The starting design is a 64-residue minibinder set against a DUF1064 domain-containing protein from Loigolactobacillus.

Target: MNNSPTALNKHGRKVLIDGYKFDSQKEANFYVRFVKDSGAEFEVHPKFEIMKSFMTNCGKKIAHMVYTPDIVIYDSAGQMLHVFDIKNGFTPYAIDSAAKLRFKLFTKQYGRFVEIVVVRTHDFKTSAYLFESLKNIHVHKSINY

Starting binder: QDFSTEEEDELEKLMKQLYKKDPDEYKKVASYMEGGFTLPDENGKLREQTFEQIKAYLERKLAQ

Modelled complex:
Amino acid sequence: MNNSPTALNKHGRKVLIDGYKFDSQKEANFYVRFVKDSGAEFEVHPKFEIMKSFMTNCGKKIAHMVYTPDIVIYDSAGQMLHVFDIKNGFTPYAIDSAAKLRFKLFTKQYGRFVEIVVVRTHDFKTSAYLFESLKNIHVHKSINY
Amino acid sequence: QDFSTEEEDELEKLMKQLYKKDPDEYKKVASYMEGGFTLPDENGKLREQTFEQIKAYLERKLAQ
């Protein structure tokens, strides 16, 4: 009777809240608990180009690359204040190699660190990725920092 | 489930220990809890768990 695929969450369910399709319950929880009623300007799943497309000498096009953080917070002047990427923990497994490259390219082009977020019931923890260390962990009760 | 900050700190400590001991098992447990505080029952189906149930589960894995 044991069907092991149901015990492994390989793809996560989409969670629909306020017209947004979140990639996981933890992402949706972060939005509901800390973002939606914060008063801040925000975007869910905004796309940022981090490499332009180009044509090769053989006539083939290499597609552009984008980075899509989970949530971006803006200040009153419209500047990025926080770029959030939600993960399950701060272990080395939290960020794969492709994600590390995208984070660096994003920071190079847009001048903002990606903040890795671990979502909790009453607070959340962050660590800025650019320093390649997840040891500088900060605890927050709101996004207003 | 509404876990206290102290309870979540304790679970995170146990998960960190599991990562150090057995990264593959850590990965499975993290996957089980991706959607919430759920772990497989005796039939392999994910069920919501109390803090003490998750703590006991992790402590058993750490003892193996």

On one side, binder D9 and E12 in helix 1 form salt bridges with target R120 and K125, while binder E8 and D2 hydrogen-bond to target T121 and H122, respectively. On the other, binder Y19, P23 and Y26 gather around target Y93, and binder L46 rests against target A7. All structures and binding outcomes here are computed, with no experimental measurement behind them.

Each mutant is compared with the template, the best design so far. Edits always name binder residues.

## Mutant 1

E12→R/Y32→F sharply reduces predicted binding, and no reliable pose emerges. Arginine puts a positive charge where E12 paired with target R120 and K125, so repulsion is a likely cause. Binder Y32 only grazed target A7, though its edit may contribute.

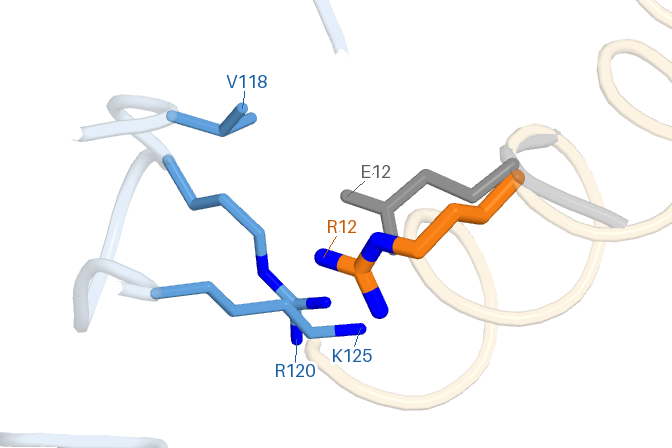
E12→R overlaid on the template pose near target R120 and K125, with the old side chain gray, the new one orange and target residues blue. Throughout, dashed lines are the polar contacts of just the one model drawn; the text counts only contacts that most of the models share.

## Mutant 2

With Y19→D/Y26→Q/A30→T, predicted binding is greatly reduced and the binder's placement becomes uncertain. Both tyrosines lay against target T91 and Y93, and smaller polar residues probably cannot replace that aromatic surface. Binder A30 only brushed target N88.

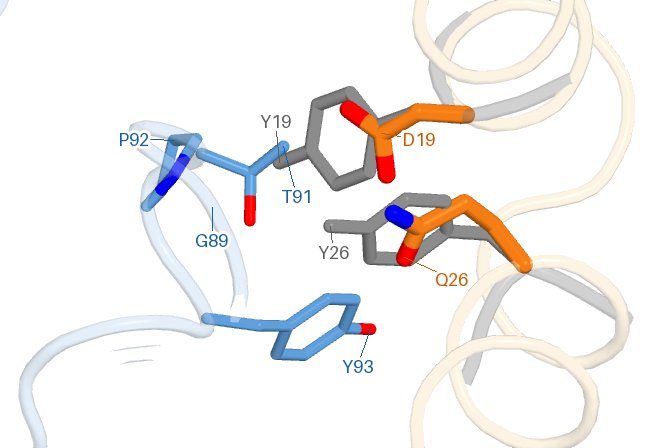
Y19→D/Y26→Q overlaid on the template pose beside target T91, P92 and Y93.

## Mutant 3

E8→R/E34→F also reduces predicted binding steeply, leaving no trustworthy pose. Binder E8 lay against target R120 and hydrogen-bonded to T121, whereas E34 hardly met the target. Arginine cannot accept hydrogen bonds like a carboxylate and may repel R120.

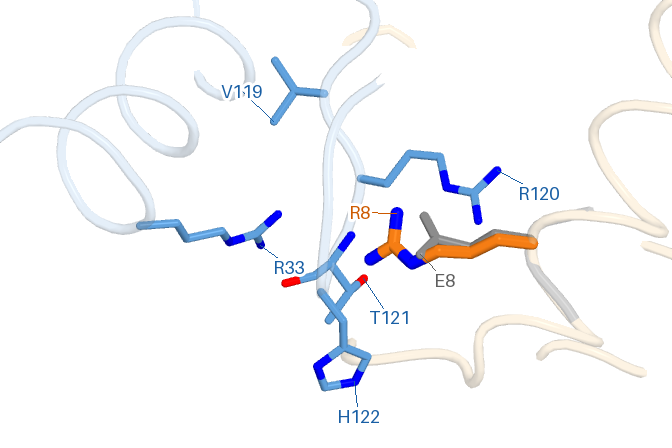
E8→R overlaid on the template pose near target R120, T121 and H122.

## Mutant 4

K13→E/A30→L improves predicted binding and becomes the template. Where alanine scarcely reached target N88, leucine packs against N88, Y93 and A94 and adds a backbone hydrogen bond to N88. Binder position 13 has no stable contact either way, so better filling at 30 is the likelier explanation. The pose shifts, separating binder D9 from target K125 and bringing binder E8 near the like-charged target D123.

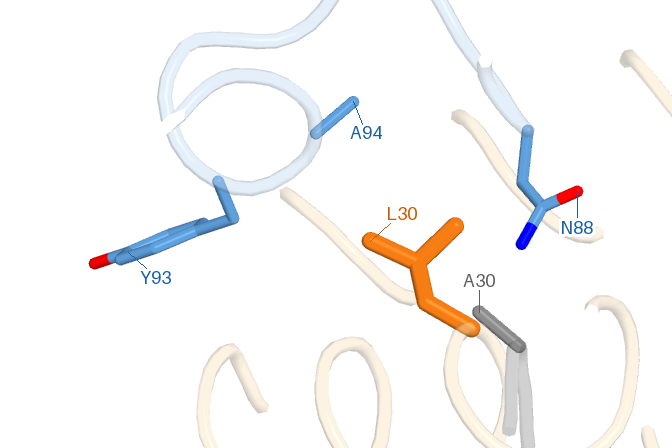
A30→L beside target N88, Y93 and A94.

## Mutant 5

Predicted binding is much reduced by E8→Y/M33→A, with no dependable pose. Tyrosine cannot keep the salt bridge that binder E8 now makes with target R120, and may disturb its hydrogen bonds to T121. Binder M33 only skimmed target K26 and N88.

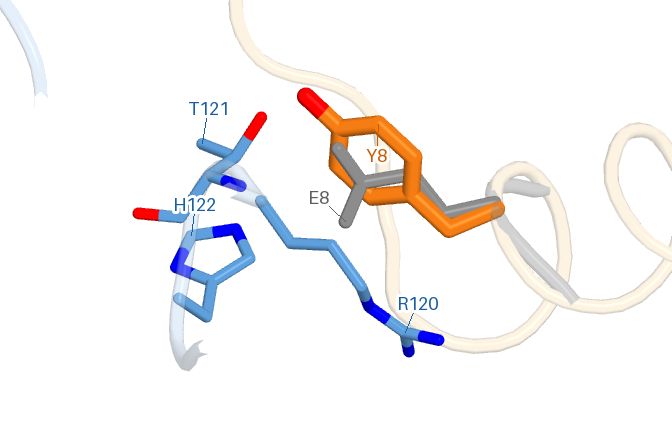
E8→Y overlaid on the template pose near target R120, T121 and H122.

## Mutant 6

Q1→M/T5→S reduces predicted binding. Yet binder S5 gains hydrogen bonds to target R120 and D123, which threonine only brushed, and position 1 stays marginal. As the pose shifts, binder D9 regains target K125 while binder E12 stops packing against target R120. These contacts do not clearly explain the decline.

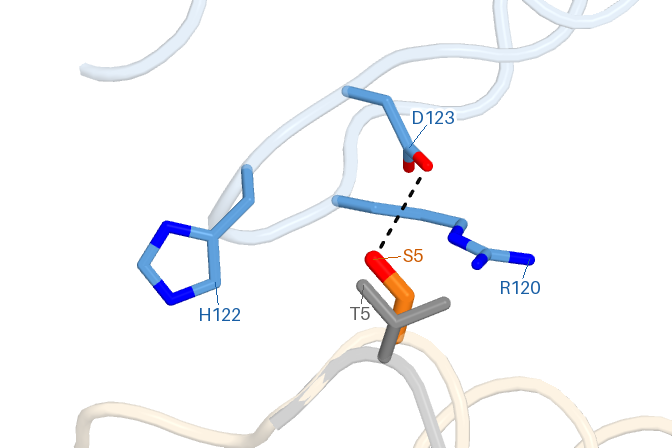
T5→S beside target R120, H122 and D123.

## Mutant 7

F3→I/Y19→V/F37→Y improves predicted binding, making this the new template. In a shifted pose, binder I3 packs against target T121, replacing a backbone hydrogen bond to it while keeping one to H122. Binder V19 retains target Y93 but gives up T91, and binder Y37 just reaches target T121. The new nonpolar contact may help, but no edit is isolated.

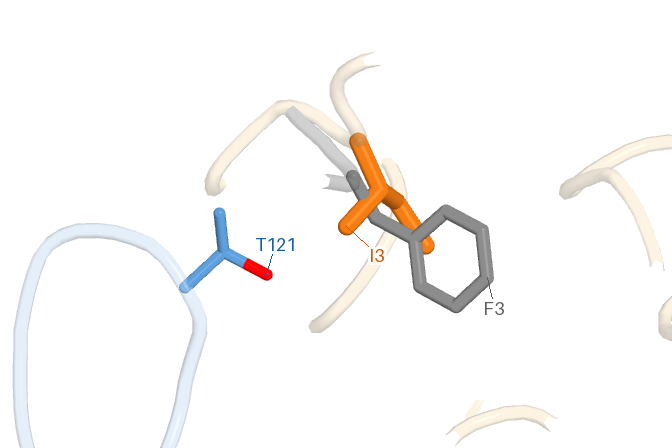
F3→I beside target T121.

## Mutant 8

E8→Q/E34→K brings a large reduction in predicted binding and an unresolved pose. Glutamine keeps glutamate's size but cannot form its salt bridge with target R120, suggesting that charge matters. However, the peripheral binder position 34 also turns positive, near target K26.

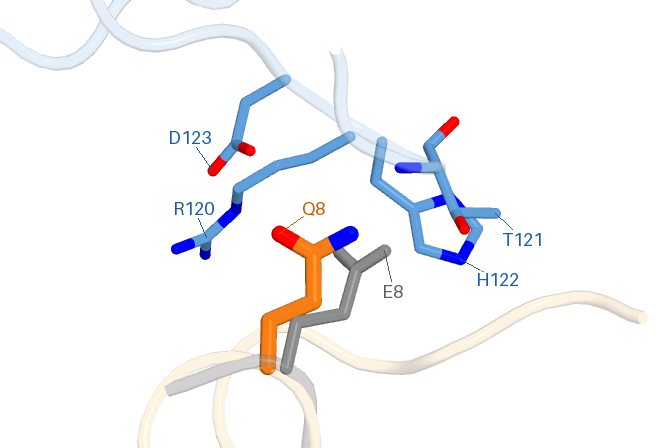
E8→Q overlaid on the template pose near target R120, T121 and D123.

## Mutant 9

For E8→S/D9→S, predicted binding is strongly reduced, and the model finds no convincing placement. Both acids formed salt bridges with target R120. Serine is neutral and probably too short to reproduce E8's hydrogen bonds to target T121.

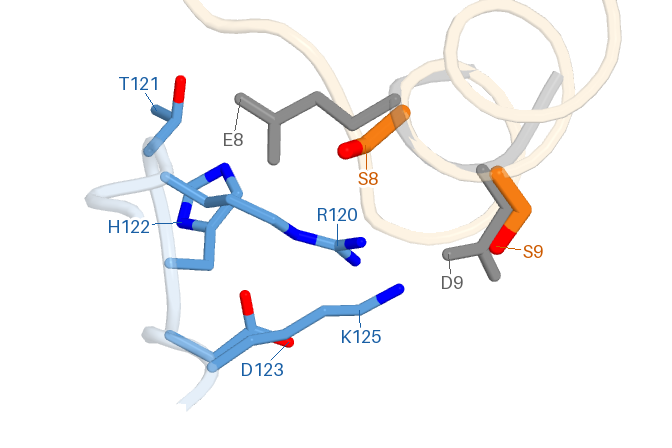
E8→S/D9→S overlaid on the template pose near target R120, T121 and K125.

## Mutant 10

E12→R/G35→P heavily reduces predicted binding, again without a settled pose. As in mutant 1, arginine removes the salt bridges to target R120 and K125, strengthening the case for an acid here. Proline could also strain the binder loop near target Q25 and K26.

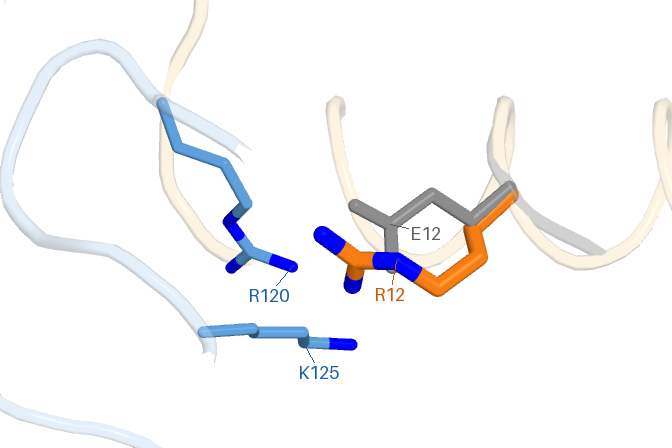
E12→R overlaid on the template pose near target R120 and K125.

## Mutant 11

Under D2→Y/L30→T, predicted binding is greatly reduced. Binder position 2 loses its hydrogen bond to target H122, and the shorter T30 keeps target N88 but misses Y93 and A94. The pose shifts: binder P23 and K27 leave target Y93, and binder Y26 stops packing against target T91. New contacts from binder E12, M15 and M33 to target F90 apparently do not compensate.

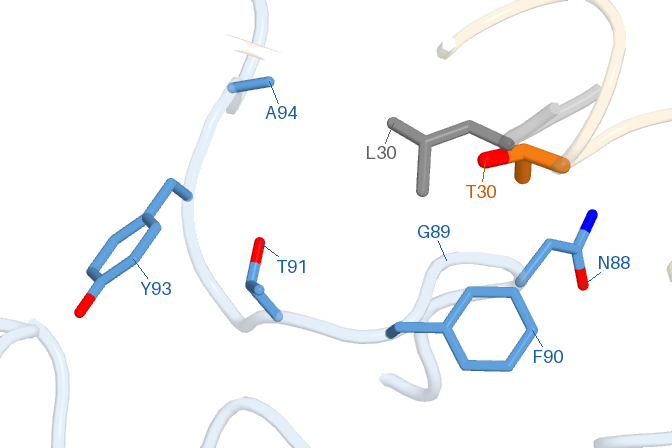
L30→T near target N88, F90, Y93 and A94.

## Mutant 12

T5→L/Y26→N reduces predicted binding severely and leaves the pose in doubt. Binder Y26 hydrogen-bonded to target T91 and covered T91 and Y93, a span asparagine probably cannot match. Leucine at 5 may also suit the polar surroundings of target R120 and D123 poorly.

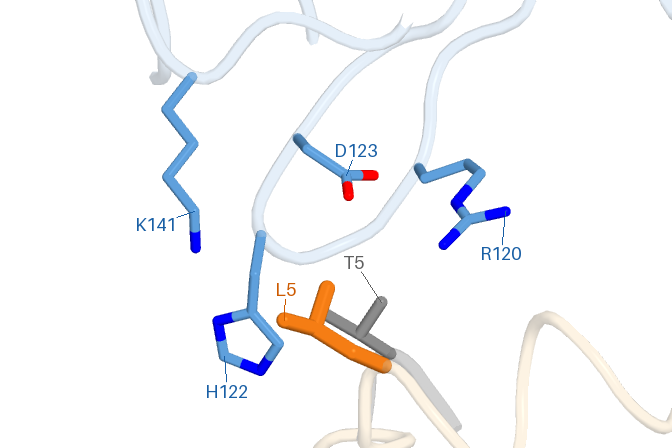
T5→L overlaid on the template pose near target R120, H122 and D123.

## Mutant 13

Predicted binding is far reduced with V19→L/L30→M. Binder L19 adds contact with target T91, but M30 holds only target N88, losing Y93 and A94. Binder P23 also leaves target Y93. Methionine is hydrophobic too, so leucine's branched shape may be what suits position 30.

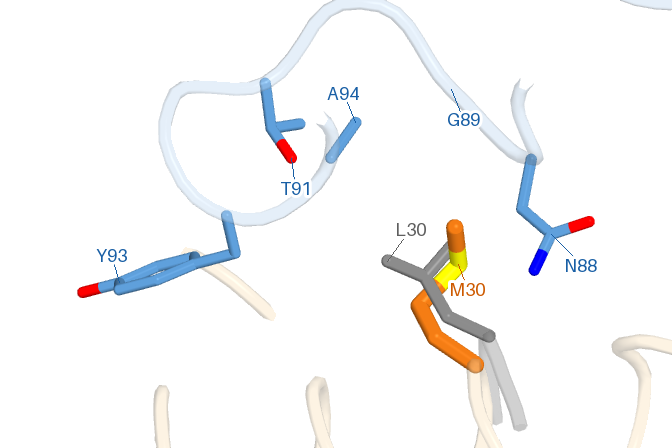
L30→M near target N88, Y93 and A94.

## Mutant 14

V19→Y/L30→A/Y37→F, which restores three starting residues, reduces predicted binding. Binder Y19 spreads over target T91, P92 and Y93, but A30 merely brushes target N88, and position 37 stays marginal. In the shifted pose, binder E8 loses its salt bridge to target R120 and binder P23 leaves target Y93. Broader contact at 19 seemingly cannot offset these losses.

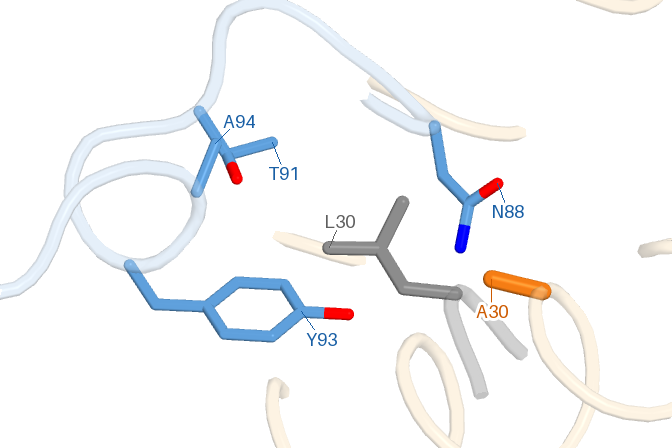
L30→A near target N88, Y93 and A94.

## Mutant 15

T5→S/K45→E improves predicted binding and becomes the template. Binder S5 makes a backbone hydrogen bond to target R120 and a hydrogen bond to D123, while binder E45 packs against target N2, where lysine had no lasting contact. Binder E8 and E12 give up packing against target T121 and R120, respectively. Since T5→S also appears in the less favorable mutant 6, serine alone cannot be credited.

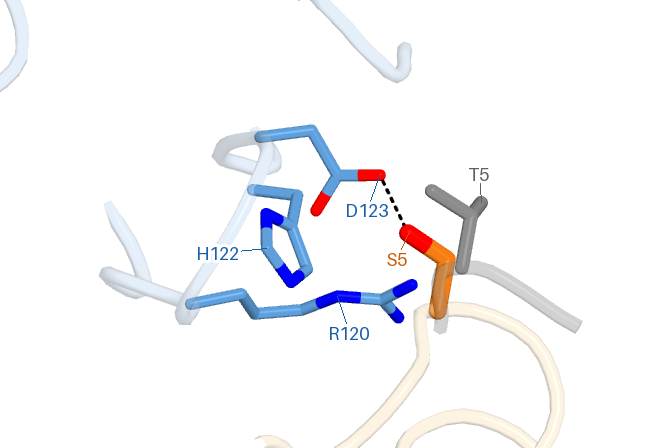
T5→S beside target R120, H122 and D123.

## Mutant 16

V19→T/E34→P/Y37→F cuts predicted binding by a wide margin. Binder T19 keeps target Y93 and adds T91, while positions 34 and 37 remain peripheral. The losses lie elsewhere: binder I3 leaves target T121, and binder L30 leaves target Y93 and A94. A more polar residue at 19 or a stiffer loop at 34 might unsettle this packing.

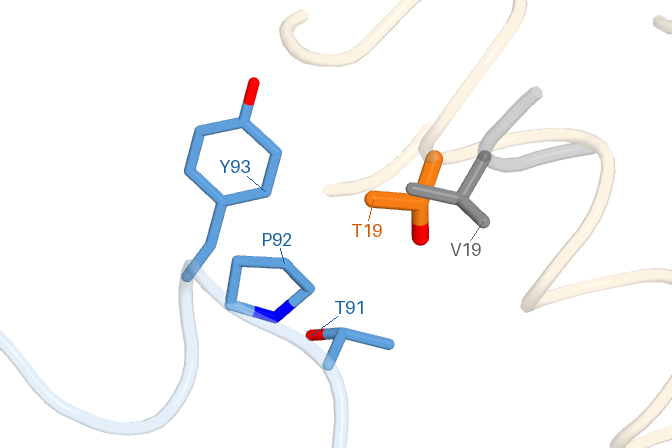
V19→T beside target T91, P92 and Y93.

## The final design

The best design is mutant 15, carrying F3→I/T5→S/K13→E/Y19→V/A30→L/F37→Y/K45→E. Its predicted binding is greatly improved over the start, and its interface is modelled with confidence.

Final binder: QDISSEEEDELEELMKQLVKKDPDEYKKVLSYMEGGYTLPDENGELREQTFEQIKAYLERKLAQ

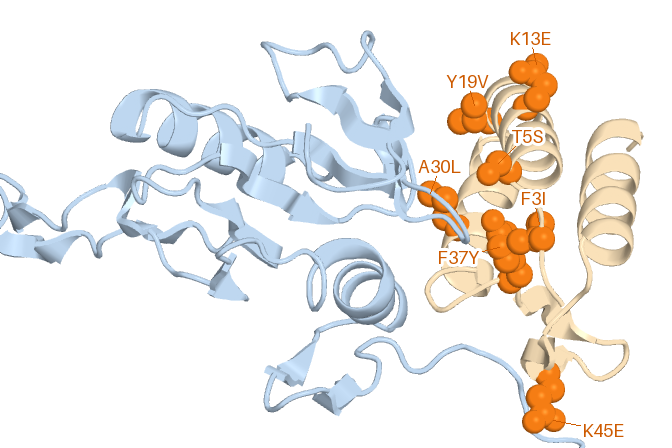
The final complex, with the target pale blue, the binder pale orange and side chains that differ from the start as orange spheres.

## What this target wants

The predictions favor a binder that holds two patches, though every mutant combines edits, so individual preferences remain inferences.

Facing target R120 and K125, they favor acids at binder positions 8, 9 and 12, with E8 also hydrogen-bonding to target T121. Nearby, binder D2 hydrogen-bonds to target H122, binder I3 supplies nonpolar packing against target T121, and a small polar residue at 5 reaches target D123.

Around target Y93, they favor shaped, largely nonpolar packing: tyrosine at binder 26, which also hydrogen-bonds to target T91, and leucine at 30, spanning target N88, Y93 and A94. Binder P23, K27 and a compact valine at 19 complete this patch.

The predictions argue against neutralizing or reversing the helix 1 acids, putting smaller polar residues at 26, or replacing L30 with alanine, threonine or methionine. Extra contact with target T91 or F90 is a poor trade when packing around Y93 is lost.